# Reshaping a minibinder's interface with a SecA family protein

The target is a SecA family profile domain-containing protein from Bacteroidota.

Target sequence: MIGAISKLFGGNKSEKDVKKITPQVEKINRFFTEYQSLSNDELRNKTNEFKQRIASHLTAIDNQINDKKTAAEELPIADINGRDIIYKEIDDLKKERDSQLEVVLLEILPESFAVVKETSRRFKENSTLECTATELDKALAVKKR

Starting minibinder sequence: MKFNFDDDELRSMSLEELPETAEELFEEFLKRADGDEDDIEFLKSLARFSLVFLDRAELNRRR

The predicted pose of the binder on its target:
Amino acid sequence: MIGAISKLFGGNKSEKDVKKITPQVEKINRFFTEYQSLSNDELRNKTNEFKQRIASHLTAIDNQINDKKTAAEELPIADINGRDIIYKEIDDLKKERDSQLEVVLLEILPESFAVVKETSRRFKENSTLECTATELDKALAVKKR
Amino acid sequence: MKFNFDDDELRSMSLEELPETAEELFEEFLKRADGDEDDIEFLKSLARFSLVFLDRAELNRRR
């Protein structure tokens, strides 16, 4: 009952929530807390996950662009006007591609920036830990950690 | 602070600049949240920054 309403409710909610900054900050903080428990490998895999979601979103328009490029290559060399028309169509498709990219980037923004925050936190900790371990190794040849 | 980075600017930032810029962007995020602002261009800039940051961090981890 509530789950079904939430499903319908969630579909339209995403565009409105993306515009508002406060809900995005709340989402980022929630994902940031969640991601602190991930291993380094799991965190790095989030980036691959985001790239796959972006690539899937753009597949249809990338196919259209590639089809147009092929059509331009297959025209007779003397058909300059036909080629110019196709290049204009490709330019229009590239503008649409940018628009679709922005949509998918906004959809993943709370997750992607949460990974940025956690990755930055780990870079600071890892640099500090490496420095401390290196100093300890030099100073004592201490057999740990 | 500047928020409208183009792709060349994002890709030219040093690995030292990227974490600093991320902190500054999040502080601006909090300020805009306090103002209850709608700013789709700011959100788009953050989204692009996030992807470039993660792409560069992932490349370093791969060698």

Every structure and binding outcome here is computed, and none is measured.

## Where the binder's helices meet the target

The first variant changes binder proline 19 to methionine and leucine 46 to valine. Pro19, in helix 2, touches target Ser120, while Leu46, in helix 3, rests on target Leu109 and Phe113. Incorporating both edits is predicted to boost affinity, and they are carried forward. Met19 extends the contact to target Phe123 and Lys124, and Val46 keeps both of leucine's partners. The long methionine plausibly buries more nonpolar surface, though either edit could contribute.

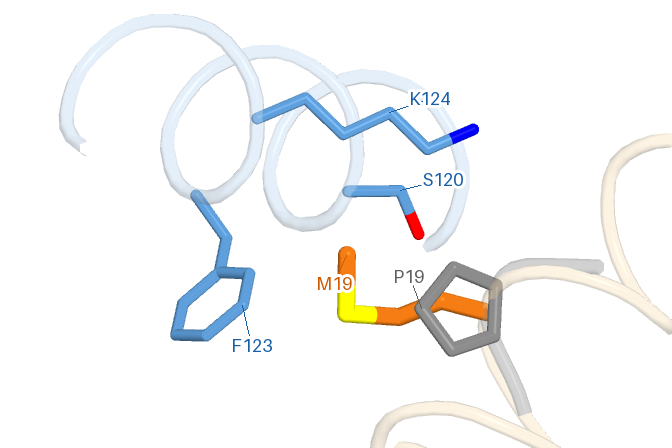
Proline 19 to methionine, with the old side chain gray, the new one orange, and target Ser120, Phe123 and Lys124 blue. Throughout, dashed lines are the polar contacts of just the one model drawn; the text follows the consensus of the predictions, so the two can differ.

Next come glutamate 37 to isoleucine and serine 50 to arginine. Binder Glu37, in a loop, grazes target Lys20 and Ile21, and Ser50, in helix 3, sits against target Ser112. The pair is expected to weaken binding greatly relative to the best design so far. No reliable bound arrangement emerges. Arginine may be too large for the space serine occupies.

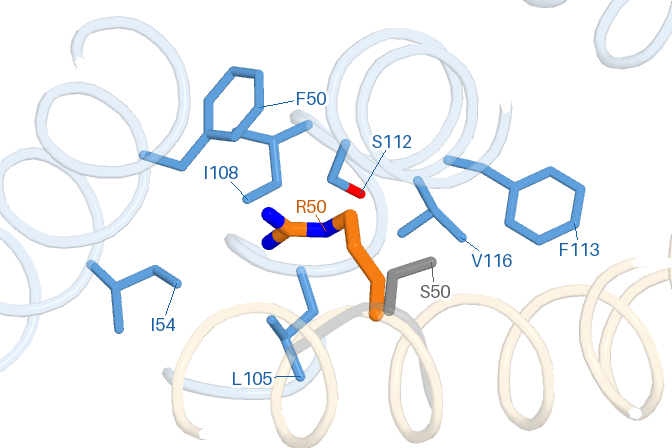
Serine 50 to arginine, overlaid on the earlier pose near target Ser112, Phe113 and Val116.

Another variant changes leucine 43 to alanine and leucine 51 to phenylalanine in helix 3. Binder Leu43 contacts target Lys19, Ile21, Gln24 and Leu109, and Leu51 meets target Ile54 and Leu105. For these edits, the model expects binding to fall sharply, and it cannot place the binder with confidence. Alanine may leave a cavity, or the rigid phenylalanine may fit poorly.

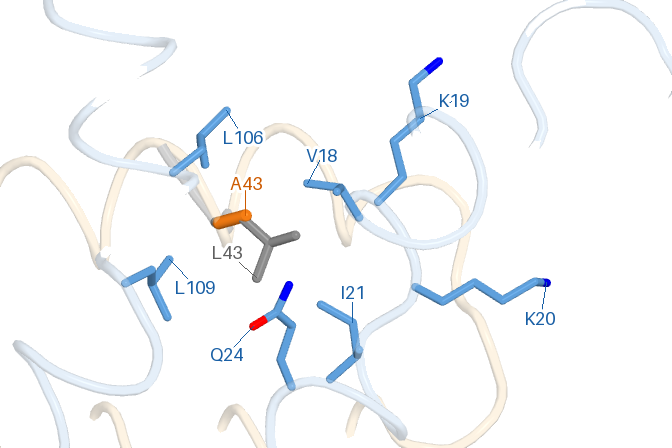
Leucine 43 to alanine, overlaid on the earlier pose near target Lys19, Ile21, Gln24 and Leu109.

## Along helix 3

Aspartate 39 to valine is paired with arginine 61 to methionine. Binder Asp39 brushes target Lys19 and Ile21, while Arg61 lies against the like-charged target Arg44. Checked in silico, this looks like a major downgrade. Val39 rests on target Ile21 and Met61 on target Arg44 and Phe123, but binder Arg48 loses its salt bridge to target Glu102. Such losses elsewhere may outweigh any relief of charge repulsion.

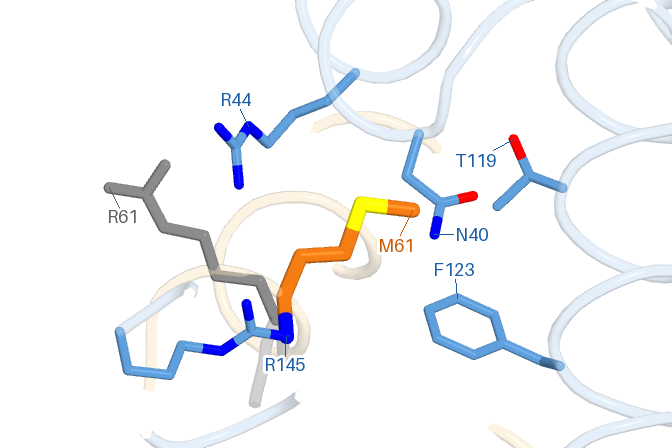
Arginine 61 to methionine near target Arg44 and Phe123, with the old binder overlaid on the new pose.

The next edits are serine 50 to alanine and phenylalanine 53 to threonine. Binder Ser50 touches target Ser112, and Phe53 covers target Val116 and Thr119. This binder is a much weaker predicted hit than the best design so far, with no dependable pose. Losing the ring probably uncovers nonpolar surface, although serine's hydroxyl may matter too.

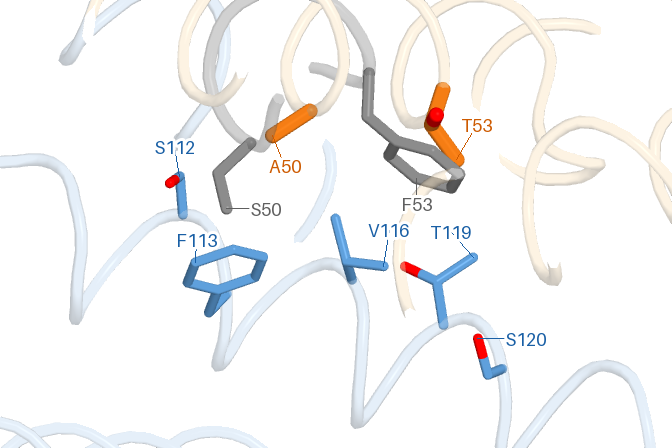
Serine 50 to alanine and phenylalanine 53 to threonine, with target Ser112, Val116 and Thr119.

Phenylalanine 53 to arginine comes with aspartate 55 to histidine. These replace the binder's ring over target Val116 and Thr119 and its salt bridge to target Lys51. When they are introduced, the modelled complex is far weaker and its geometry uncertain. Arginine likely suits the valine surface poorly, and histidine offers lysine no negative charge.

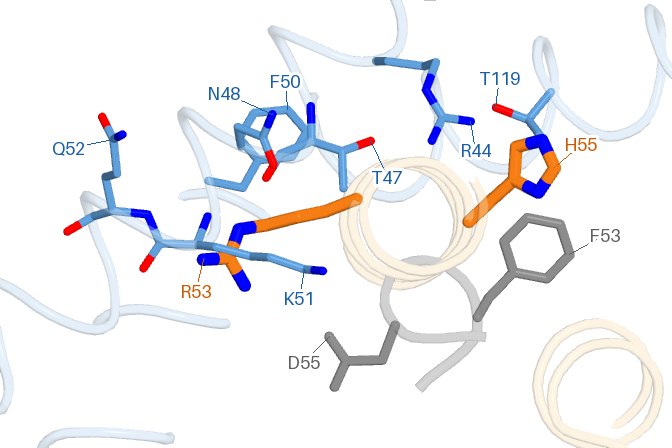
Phenylalanine 53 to arginine and aspartate 55 to histidine, overlaid on the earlier pose near target Lys51 and Thr119.

Another variant combines glutamate 37 to arginine with leucine 54 to lysine. Binder Glu37 skims target Lys20 and Ile21, whereas Leu54 nestles among target Thr47, Phe50, Val115 and Val116. Incorporating the pair is predicted to reduce affinity greatly. The binder shifts, Arg37 finds no lasting partner, and Lys54 keeps only target Thr47. The largely hydrophobic pocket probably disfavors a buried charge.

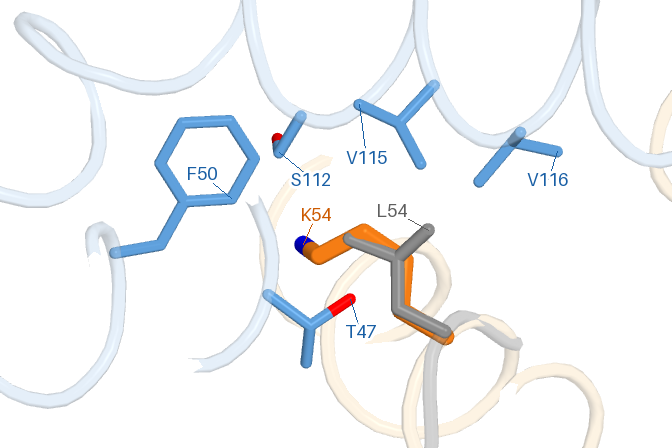
Leucine 54 to lysine near target Thr47, Phe50, Val115 and Val116, with the old binder overlaid on the new pose.

## Helix 2, the start of helix 3 and the nonpolar center

Phenylalanine 26 to tyrosine is tried with aspartate 39 to asparagine. Binder Phe26, in helix 2, lies on target Val25, Phe113 and Lys117, and Asp39 only just reaches target Lys19 and Ile21. These edits are expected to improve binding, and both join the best design so far. Tyr26 hydrogen-bonds to target Asn29 while staying on Phe113 and Lys117. Asn39 hydrogen-bonds to the backbone of target Lys19 and leans on Ile21. Each edit adds a hydrogen-bond donor with little change in shape, which may explain their joint gain.

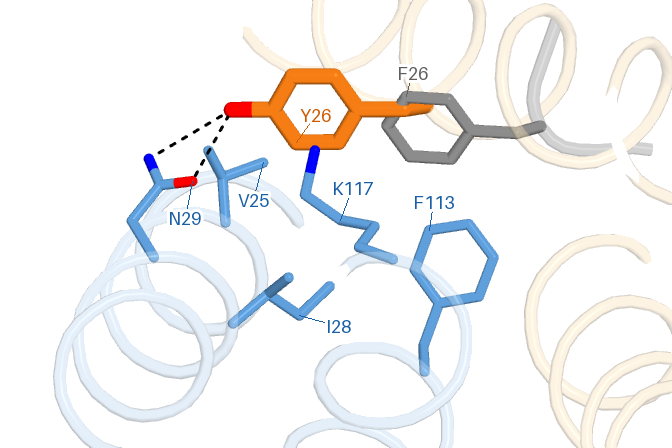
Phenylalanine 26 to tyrosine, with target Val25, Asn29, Phe113 and Lys117.

Next are phenylalanine 3 to leucine and asparagine 39 to histidine. Binder Phe3, in a loop, has no regular target contact, while Asn39 bonds to the backbone of target Lys19. For this pair, the model expects binding to fall. Leu3 also lacks a partner, and His39 touches target Ile21 without the hydrogen bond, whose loss is a likely cause.

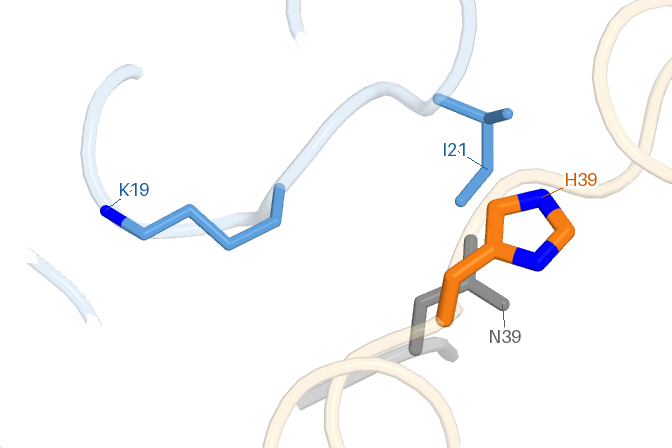
Asparagine 39 to histidine, with target Lys19 and Ile21.

In helix 3, phenylalanine 53 to valine is combined with leucine 54 to tyrosine. Binder Phe53 spans target Val116, Thr119 and Ser120, and Leu54 fills the pocket around target Phe50 and Val115. Checked in silico, the variant looks like a severe downgrade, and its placement is unreliable. Valine may cover too little surface, while tyrosine may overfill leucine's pocket.

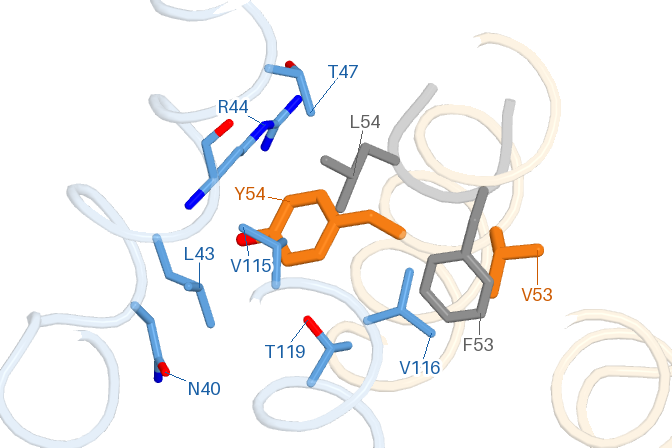
Leucine 54 to tyrosine and phenylalanine 53 to valine, with target Thr47, Val115, Val116 and Thr119.

Glutamate 20 to aspartate accompanies phenylalanine 29 to tryptophan in helix 2. Binder Glu20 has no stable target partner, and Phe29 contacts target Ile21, Val25, Ile28 and Phe113. This binder is a weaker predicted hit than the best design so far. Asp20 likewise has no partner. Trp29 gains target Gln24 and Leu109 but leaves Ile21, and binder Tyr26 loses target Lys117. The larger ring may disturb neighboring packing.

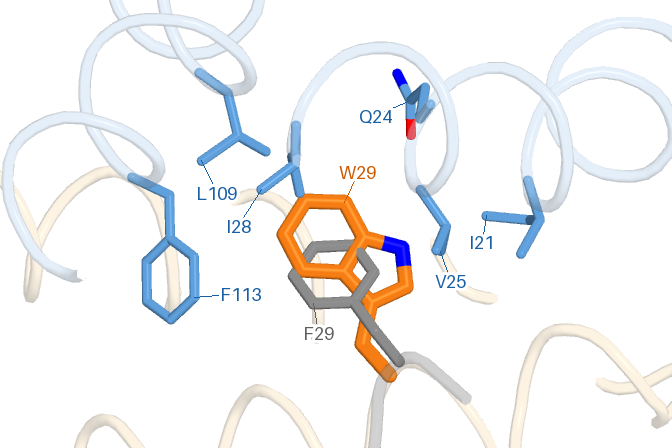
Phenylalanine 29 to tryptophan, with target Ile21, Gln24, Val25, Ile28, Leu109 and Phe113.

The following variant changes serine 50 to isoleucine and arginine 63 to glutamine. Binder Ser50 meets target Ser112, while the terminal Arg63 makes no consistent contact. With both introduced, the computed complex is far weaker. Gln63 stays free, and Ile50 reaches target Ser112, Phe113 and Val116, but the binder moves. Its Tyr26 loses the hydrogen bond to target Asn29, and its Glu23 loses a salt bridge to target Lys124. Extra bulk seems to buy local contact at the cost of the overall fit.

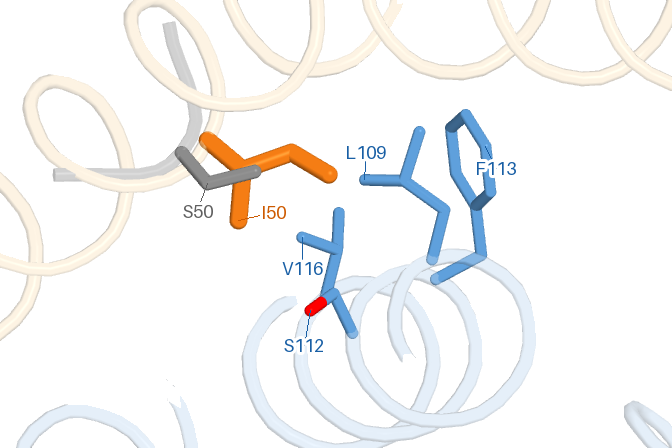
Serine 50 to isoleucine near target Ser112, Phe113 and Val116, with the old binder overlaid on the new pose.

## Polar edges and hydrophobic patches

Serine 14 to tyrosine is paired with aspartate 55 to tyrosine. Binder Ser14, in a loop, has no regular partner, and Asp55 forms the salt bridge to target Lys51. Incorporating both is predicted to reduce affinity steeply, leaving no trustworthy pose. Losing the charge pair is a plausible cause, though the loop edit cannot be ruled out.

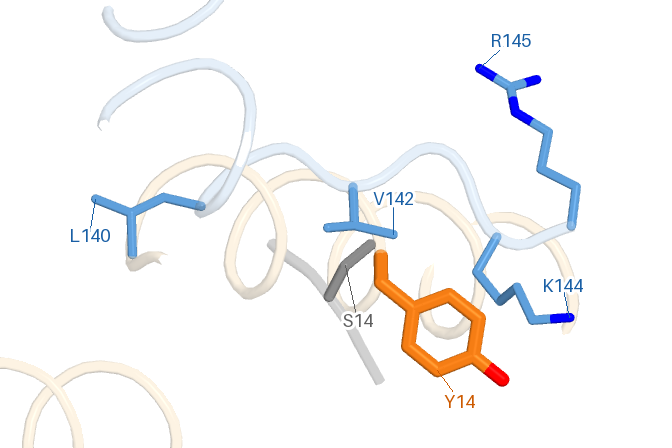
Serine 14 to tyrosine, overlaid on the earlier pose near target Leu140, Val142, Lys144 and Arg145.

Glutamate 41 to arginine comes with phenylalanine 53 to tyrosine, both in helix 3. Binder Glu41 makes no lasting contact, and Phe53 lies over target Val116, Thr119 and Ser120. The pair is expected to leave binding about as is, and it is not kept. The pose shifts, Arg41 remains unpartnered, and Tyr53 stays on target Val116 and Thr119 while hydrogen-bonding to Ser120. Binder Leu51, however, loses target Ile54, so gains and losses may cancel.

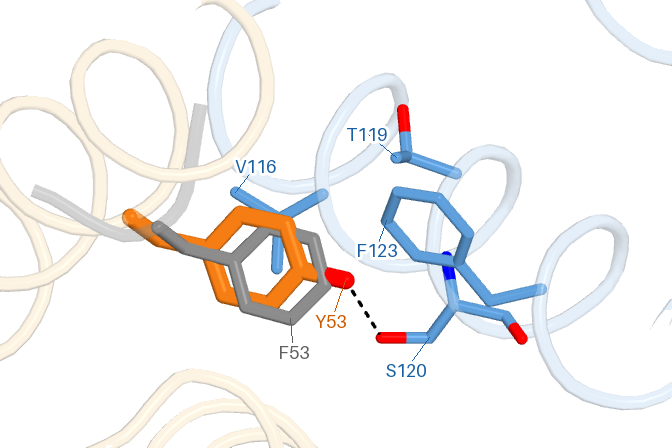
Phenylalanine 53 to tyrosine, with target Val116, Thr119, Ser120 and Phe123.

Also in helix 3 are phenylalanine 42 to leucine and alanine 47 to glutamate. Binder Phe42 touches target Ile21, and Ala47 tucks against target Leu105 and Leu109. For these edits, the model expects binding to fall a long way, and it finds no convincing arrangement. A larger, charged side chain probably fits badly against two leucines, though losing the ring at 42 may also count.

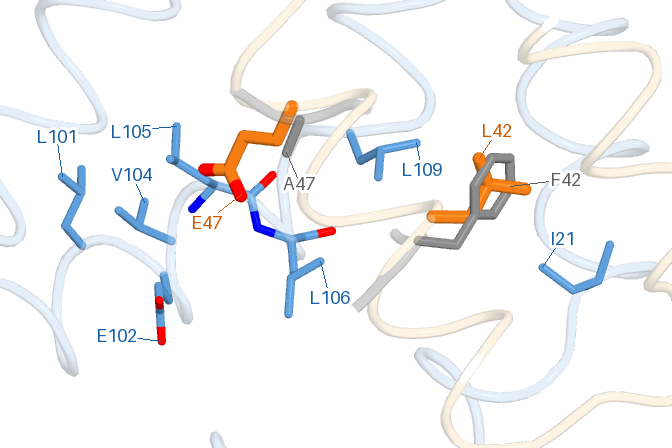
Alanine 47 to glutamate and phenylalanine 42 to leucine, overlaid on the earlier pose near target Ile21, Leu105 and Leu109.

Another variant changes arginine 32 to valine and asparagine 39 to serine. Binder Arg32, in helix 2, rests on target Ile21, as does Asn39 alongside its hydrogen bond to target Lys19. Checked in silico, this looks like a large downgrade. The binder shifts, Val32 scarcely reaches target Ile21, and Ser39 touches it but lacks the hydrogen bond. Both side chains may be too short to hold this edge.

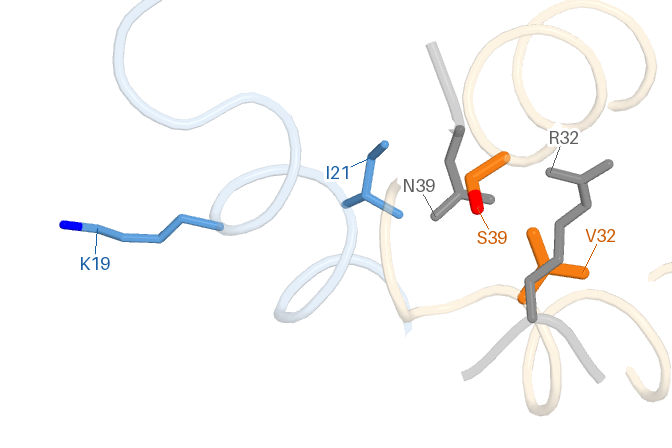
Asparagine 39 to serine and arginine 32 to valine, with target Lys19 and Ile21.

Phenylalanine 29 to methionine is tried with leucine 51 to methionine. Binder Phe29 sits on target Ile21, Val25, Ile28 and Phe113, and Leu51 on target Ile54 and Leu105. This binder is a stronger predicted hit than the best design so far, and both edits are kept. In a shifted pose, Met29 retains target Val25, Ile28 and Phe113, while Met51 switches to target Phe50. Binder Leu30 gains target Val25, and binder Leu43 gains target Gln24. The contacts alone do not explain the gain, but flexible methionines may let the helices settle more comfortably.

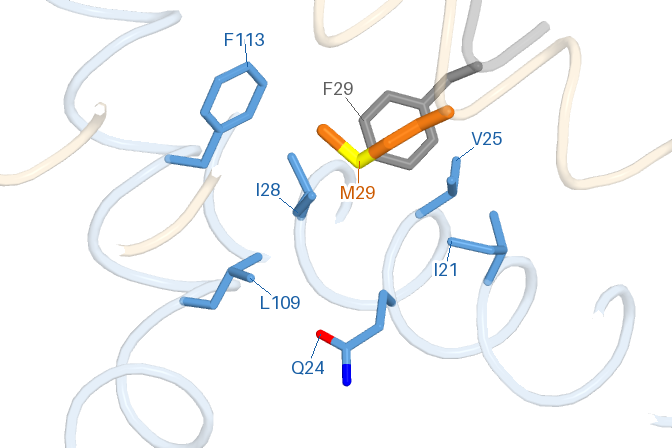
Phenylalanine 29 to methionine, with target Ile21, Val25, Ile28 and Phe113.

## The interface as a whole

The best design overall carries Met19, Tyr26, Met29, Asn39, Val46 and Met51. It is predicted to bind far better than the starting design, with a confidently modelled interface.

Final minibinder sequence: MKFNFDDDELRSMSLEELMETAEELYEEMLKRADGDEDNIEFLKSVARFSMVFLDRAELNRRR

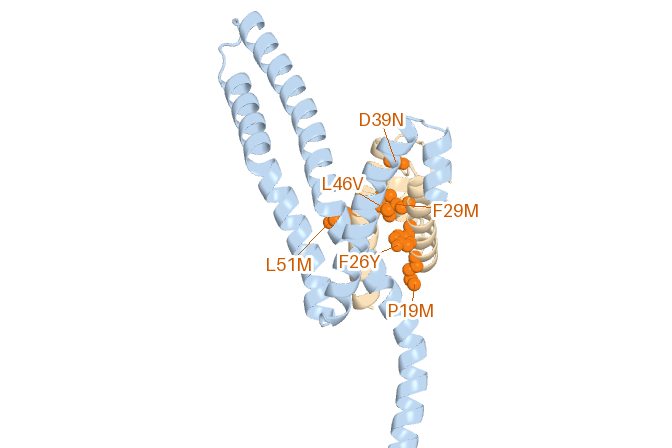
The final complex, with the target pale blue, the binder pale orange and the changed side chains as orange spheres.

Because the edits come in pairs, the preference at any one position is an inference. On binder helix 2, the predictions favor a long nonpolar side chain at 19 to reach target Phe123, a tyrosine at 26 to cover target Phe113 and hydrogen-bond to Asn29, and a flexible hydrophobe at 29 against target Val25 and Ile28. At 39 they favor asparagine, although its hydrogen bond does not persist in the final model.

On helix 3, they favor nonpolar residues at 43 and 46 over target Leu109, small ones at 47 and 50, methionine at 51, an aromatic ring at 53 over target Val116, and leucine at 54 in the pocket by target Phe50. Binder Glu23, Lys44 and Asp55 supply opposite charges to target Lys124, Glu102 and Lys51, respectively. The predictions disfavor charge at 47 or 54, added bulk at 50, tryptophan at 29, a ring at 51 or 54, shrinking 43 or 53, and removing the acid at 55.